The binder covers a patch of a RidA family protein from Hymenobacter where a helix presents aliphatic side chains beside two arginines. Neighbouring segments add more hydrophobic surface and two glutamates.

Target sequence: MCYCVYIGADAALPLVGFDKTNSAFSLEPVAGWETTVAQHFSKQNIYYAGSWQGCSCGFAGGIDLEDVALVAKNLRSVRALLAYLDSALQLEDTIEFYTCWTGNQWQEPEQRRVESMYTVRAEPAYFELEEDVLITFTRKQPSL

Starting minibinder, 64 residues: QFDYDDFEEVFKKLFKEELGMDDEEIEEIFEEYVKEGIEVIENEDEMMDLIKAIVKKYKKKLAS

Computed backbone of the complex, before any changes:
Amino acid sequence: MCYCVYIGADAALPLVGFDKTNSAFSLEPVAGWETTVAQHFSKQNIYYAGSWQGCSCGFAGGIDLEDVALVAKNLRSVRALLAYLDSALQLEDTIEFYTCWTGNQWQEPEQRRVESMYTVRAEPAYFELEEDVLITFTRKQPSL
Amino acid sequence: QFDYDDFEEVFKKLFKEELGMDDEEIEEIFEEYVKEGIEVIENEDEMMDLIKAIVKKYKKKLAS
Repeated sequence: MCYCVYIGADAALPLVGFDKTNSAFSLEPVAGWETTVAQHFSKQNIYYAGSWQGCSCGFAGGIDLEDVALVAKNLRSVRALLAYLDSALQLEDTIEFYTCWTGNQWQEPEQRRVESMYTVRAEPAYFELEEDVLITFTRKQPSL
Repeated sequence: QFDYDDFEEVFKKLFKEELGMDDEEIEEIFEEYVKEGIEVIENEDEMMDLIKAIVKKYKKKLAS
């Protein structure tokens, strides 16, 4: 059982196929069994994001220090994910991002929050998945 | 083309600065847990992200 990461956009985002030998990132439409997650989004198109593992767990930051190679591969997937979100924000002002545990797709998010992609993109090493939090990413730099 | 000796140098510097460990402690952690894993990284940006992530996890570990 694993995390599931979903991305919502009104634009039709380019799909990215998974290649077990070479892929840091994949993006596919949600499957039939997980379509209830779409009810949490304001965006029309909902996608599942996969890491180098094929599933979303490779975006998670909670890795044992005894497997540094795994940490490095996960960070490569995180960088690819953040770069993809940044590119999607060239098409529209906001992109929705949601993480839940497998089987909890039907449950309402515990929290909804707005984040600047500019801030998150600057430090991929500090990115962490937040279970049950629906994040609306914006492309605008924070004022101040 | 990427120089892994630069990784070890930066790793020890940041570990010392952020965690306050002595050089012997840092070398033990590097040799036992880190050295083999760094072969997957391909560039300086990946190096820096990895080192920062390891430092963060140790900070969290030491704070608990």

Binder helices 2 and 3 meet the target from Ile63 to Arg79 and from Glu123 to Glu128. All structures and binding changes here come from a model's predictions, not from measurements. Each trial makes substitutions in the working design, the best binder so far.

Problem: Trial 1 combines Gly37Ala, Glu46Gly, Ala53Gly and Tyr58Phe. Binder Glu46 forms a salt bridge with target Arg76, while Gly37 and Ala53 graze the target and Tyr58 makes no lasting contact. What happens?

Solution: The variant is expected to be a much weaker binder, and it cannot be placed reliably on the target. Losing the bridge and putting flexible glycines into helix 3 may both contribute.

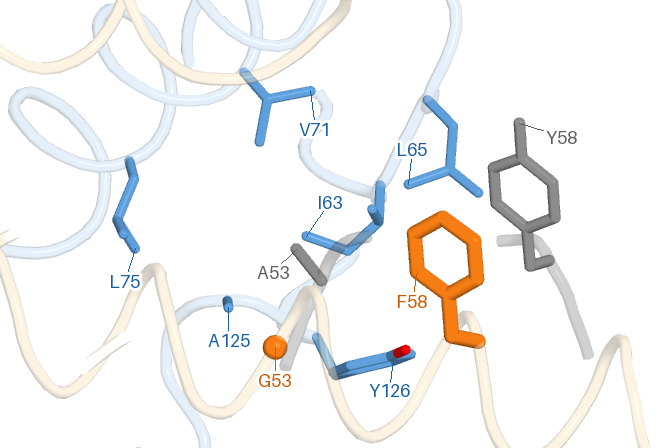
Ala53Gly and Tyr58Phe near target Ile63, Leu65, Leu75 and Ala125, with old side chains gray, new ones orange and target residues blue. In every panel, a dashed line is a polar contact in that particular model; the text follows the consensus of the predictions, so the two can differ.

Problem: Trial 2 makes Gln1Gly, Gly37Ala, Glu42Arg and Lys57Tyr. Binder Gln1 has no regular partner, Gly37 brushes target Val68 and Ala69, loop residue Glu42 brushes target Arg76, and Lys57 lies against target Ile63 and Leu65. Stronger or weaker?

Solution: These substitutions are expected to help, and all enter the working design. Tyr57 keeps the lysine's partners, and its ring plausibly suits those hydrophobic residues better. Arg42 rests against target Arg76 despite their shared charge. Binder Tyr33 gains contact with target Leu65, while binder Asp45 loses its bridge to target Arg79. No single substitution can be credited.

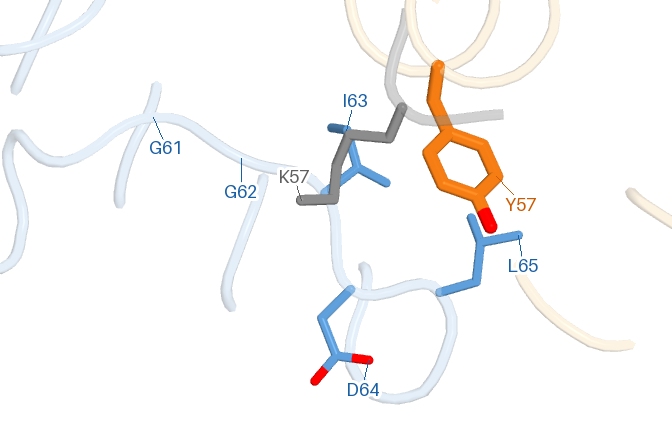
Lys57Tyr beside target Ile63, Asp64 and Leu65.

Problem: Trial 3 makes Val10Ala in helix 1 and Lys61Leu in helix 3. Neither original residue consistently touches the target. Does anything change?

Solution: A stronger binder is expected, so both are carried forward. The new residues also lack steady partners, leaving the gain unexplained by contacts.

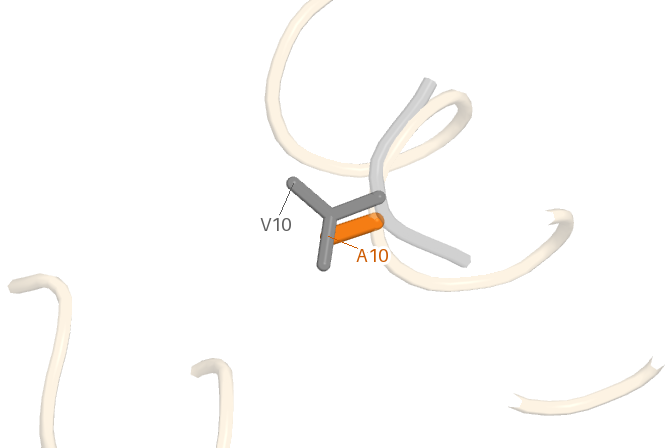
Val10Ala, with no target residue near enough to draw.

Problem: Trial 4 pairs Glu46Leu with Lys52Asp in helix 3, where the old residues form salt bridges with target Arg76 and Glu123, respectively. What is the effect?

Solution: The pair is expected to hurt greatly, and no dependable binding arrangement emerges. Leucine cannot pair with arginine's charge, and aspartate probably repels target Glu123.

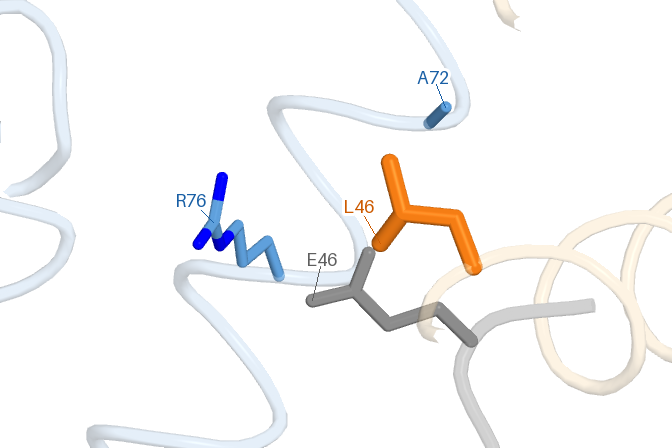
Glu46Leu near target Ala72 and Arg76.

Problem: Trial 5 makes Arg42Asp and Lys52Ile. The arginine touches target Arg76, and the lysine pairs with target Glu123. How does the variant fare?

Solution: It is expected to bind far more weakly, and its position is uncertain. Aspartate near target Arg76 looks attractive by charge alone, but the lost lysine bridge or arginine packing may matter more.

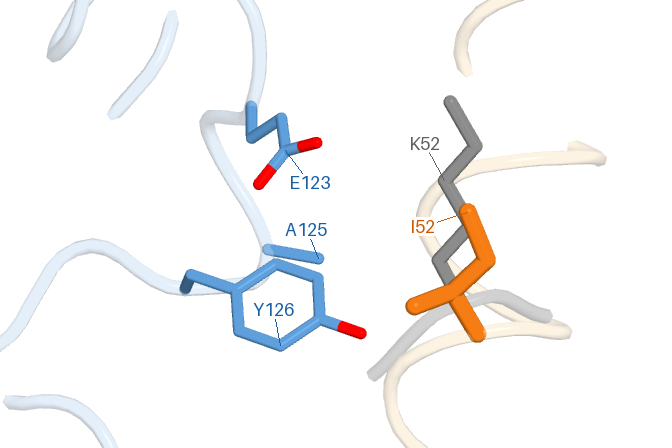
Lys52Ile beside target Glu123, Ala125 and Tyr126.

Problem: Trial 6 introduces Val40Ile and Leu50Ser. Val40, in helix 2, touches target Ala69, Ala72 and Lys73, with a backbone hydrogen bond to Arg76. Leu50, in helix 3, covers target Val68, Val71, Ala72 and Leu75. What follows?

Solution: A much weaker binder is expected, with no convincing docked structure. Small, polar serine probably leaves the hydrophobic patch poorly covered, though isoleucine's extra bulk could also contribute.

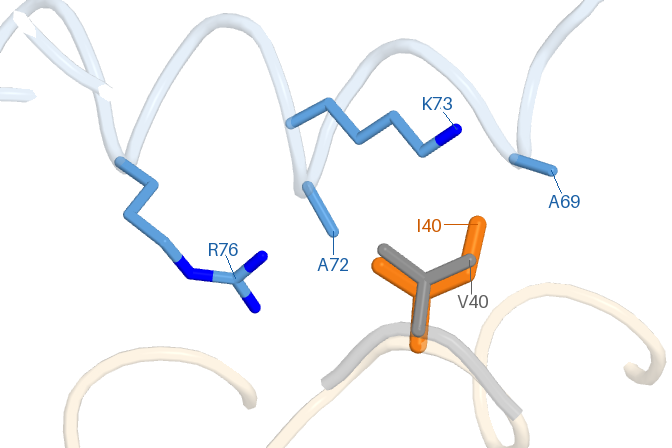
Val40Ile among target Ala69, Ala72, Lys73 and Arg76.

Problem: Trial 7 makes Tyr33Leu in helix 2 and Arg42Val, replacing residues that lean on target Leu65 and Arg76, respectively. Does this help or hurt?

Solution: It is expected to hurt considerably. Both replacements only skim those partners, and binder Asp45, Glu46 and Asp49 lose some packing. The shorter side chains seem to lack the necessary reach.

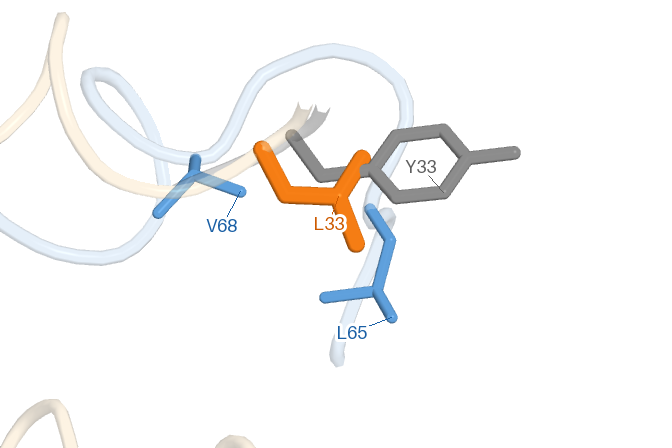
Tyr33Leu near target Leu65 and Val68.

Problem: Trial 8 makes Asp49Gln and Lys56Val in helix 3. Asp49 bridges to target Arg79 and touches Leu75 and Pro124. Lys56 bridges to target Glu128, lies along Tyr126 and hydrogen-bonds to the Ala125 backbone. What is the result?

Solution: Predicted binding falls sharply. Gln49 still touches target Leu75 and Arg79, and Val56 touches target Tyr126, but both salt bridges and the hydrogen bond disappear. Neutral packing apparently cannot replace them.

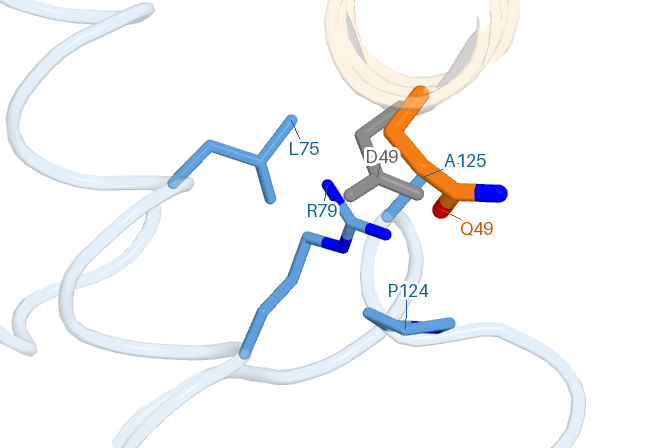
Asp49Gln beside target Leu75, Arg79 and Pro124.

Problem: Trial 9 combines Leu50Pro and Ala53Arg. The leucine covers the target helix's hydrophobic patch, and the alanine sits against target Ala125. What should be expected?

Solution: This is expected to be a far weaker binder, without a trustworthy placement. Proline likely disrupts helix 3, and arginine may be too large for the alanine's space.

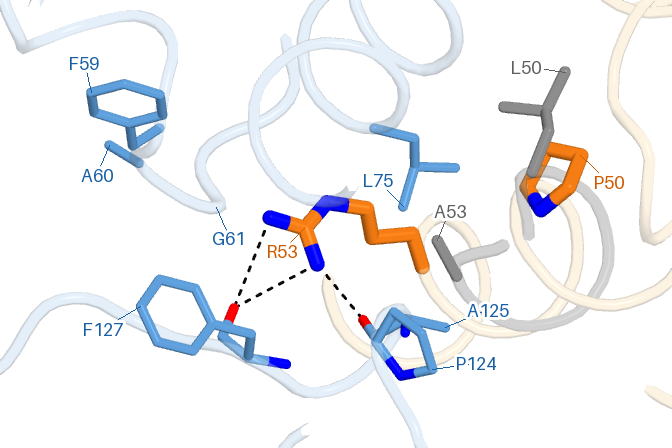
Ala53Arg and Leu50Pro near target Phe59, Leu75, Ala125 and Phe127.

Problem: Trial 10 makes Glu46Ala and Asp49Glu, changing the acids paired with target Arg76 and Arg79. How does it compare with the working design?

Solution: The substitutions are expected to hurt badly, leaving the complex poorly defined. Alanine removes one charge, while glutamate keeps the other but may carry it too far out.

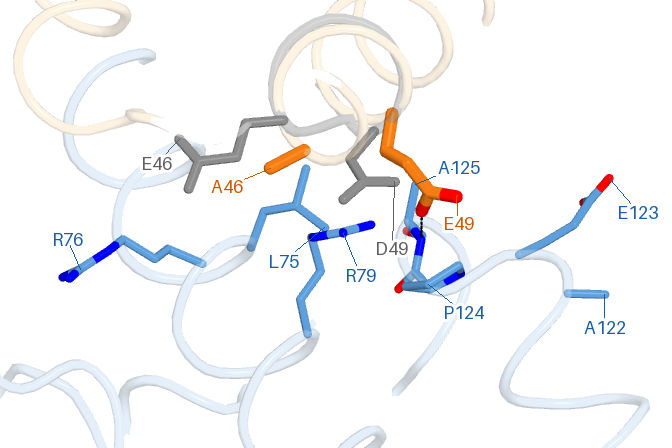
Asp49Glu and Glu46Ala near target Leu75, Arg76, Arg79 and Pro124.

Problem: Trial 11 pairs Val40Met with Lys56Thr. The valine meets target Ala69, Ala72, Lys73 and Arg76, and the lysine meets target Ala125, Tyr126 and Glu128. Stronger or weaker?

Solution: Much weaker binding is expected. Met40 retains most of valine's contacts, but Thr56 only grazes target Tyr126, and binder Asp49 loses packing. Losing lysine's reach and charge is a plausible cause, although it is not tested alone.

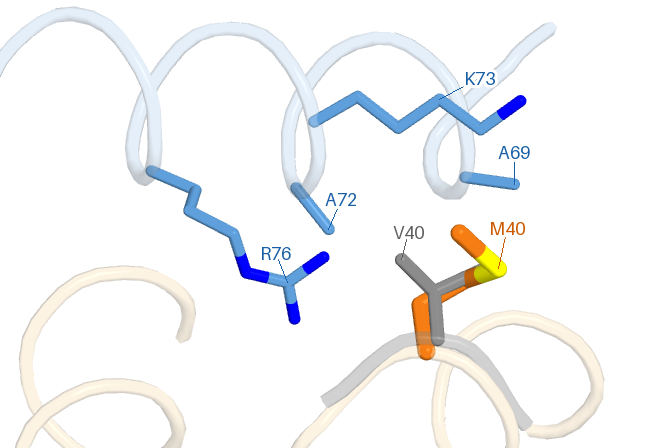
Val40Met among target Ala69, Ala72, Lys73 and Arg76.

Problem: Trial 12 makes Tyr33His and Ile54Leu. The tyrosine rests on target Leu65, while the isoleucine, in helix 3, lightly touches target Leu65 and Val68. What happens?

Solution: The variant is expected to be a stronger binder and becomes the working design. His33 stays against target Leu65 and adds a hydrogen bond to its backbone, while Leu54 reaches target Ile63. Together these may outweigh the loss of binder Val40's contact with target Ala72 and binder Lys56's hydrogen bond to target Ala125.

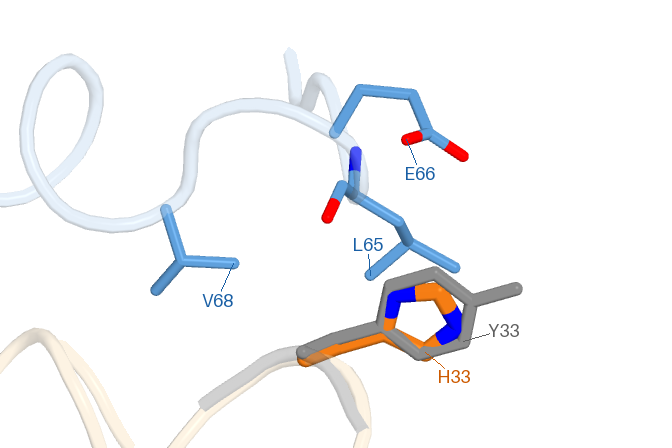
Tyr33His beside target Leu65, Glu66 and Val68.

Problem: Trial 13 makes Ala37Met in helix 2 and Ala53Glu in helix 3. The first alanine brushes target Val68, and the second contacts target Ala125. What is the effect?

Solution: The changes are expected to hurt severely, and no clear bound position is found. Crowding is a likely reason, perhaps compounded by placing a charge against nonpolar surface.

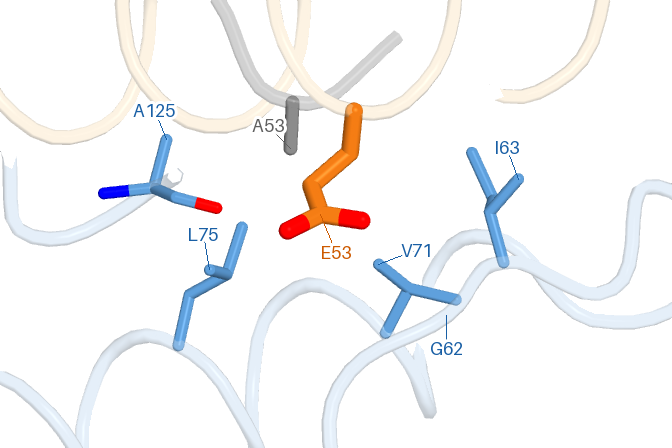
Ala53Glu near target Ile63, Val71, Leu75 and Ala125.

Problem: Trial 14 combines His33Phe, Glu46Met, Leu50Phe and Tyr57Leu. In order, the old residues engage the target's Leu65, its Arg76, its hydrophobic helical patch, and its Ile63 and Leu65. How does the variant fare?

Solution: A far weaker binder is expected. Phe33 shifts to target Glu66 without histidine's hydrogen bond, Met46 touches the target arginines without a salt bridge, and Leu57 misses target Ile63. Phe50 keeps leucine's partners. Binder Glu44 now bridges to target Arg76, but apparently cannot offset the losses, which include binder Val40's backbone hydrogen bond.

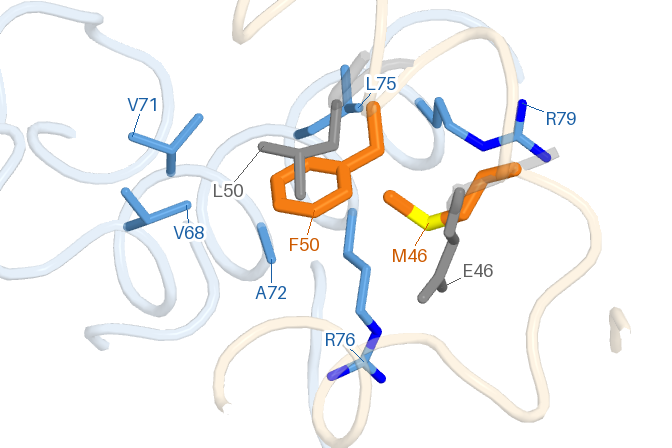
Leu50Phe and Glu46Met facing target Val68, Val71, Leu75, Arg76 and Arg79.

Problem: Trial 15 makes His33Leu and Arg42Gln. The histidine touches and hydrogen-bonds to target Leu65, and the arginine lies against target Arg76. Does this help or hurt?

Solution: It is expected to hurt. Both replacements keep their packing partners, but the hydrogen bond goes, as does some packing by binder Glu46, Asp49 and Ala53. Relieving the like-charge pairing seems insufficient compensation.

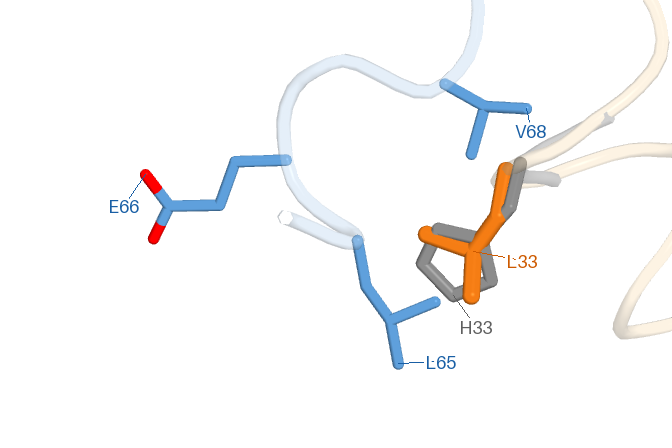
His33Leu near target Leu65, Glu66 and Val68.

Problem: Trial 16 pairs Glu46Gly with Tyr57Leu. The glutamate bridges to target Arg76, and the tyrosine spans target Ile63 and Leu65. What follows?

Solution: The variant is expected to be a much weaker binder. Gly46 only skims target Leu75 and Arg79, Leu57 retains just target Leu65, and helix 2 rearranges its contacts. The missing bridge and reduced loop coverage probably let the binder shift.

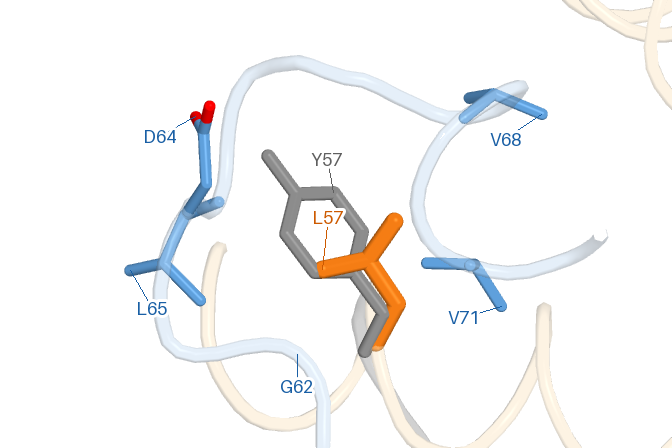
Tyr57Leu, with the old binder laid onto the new pose, near target Asp64, Leu65 and Val68.

The best design overall comes from trial 12 and is expected to be a much stronger binder than the start. It carries Gln1Gly, Val10Ala, Tyr33His, Gly37Ala, Glu42Arg, Ile54Leu, Lys57Tyr and Lys61Leu.

Final sequence: GFDYDDFEEAFKKLFKEELGMDDEEIEEIFEEHVKEAIEVIRNEDEMMDLIKALVKYYKKLLAS

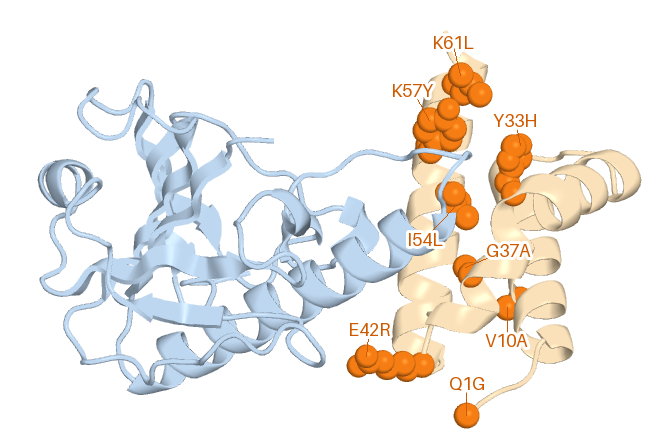
The final complex, with the target pale blue, the binder pale orange and side chains that differ from the start as orange spheres.

Because substitutions always come in groups, preferences at single positions are inferences. The predictions favor a helix 3 that matches the target's charges: Glu46 and Asp49 for target Arg76 and Arg79, and Lys52 and Lys56 for target Glu123 and Glu128. They also favor hydrophobic Leu50 on the target helix, small Ala53 against target Ala125, and Leu54, Tyr57 and Tyr58 over the target's Ile63 and Leu65 loop. Elsewhere on the binder, they favor hydrogen-bonding His33, compact Ala37 and Val40, and long Arg42. They disfavor removing or reversing the paired charges, putting glycine or proline into helix 3, making position 50 polar, and adding bulk at positions 37, 40 or 53.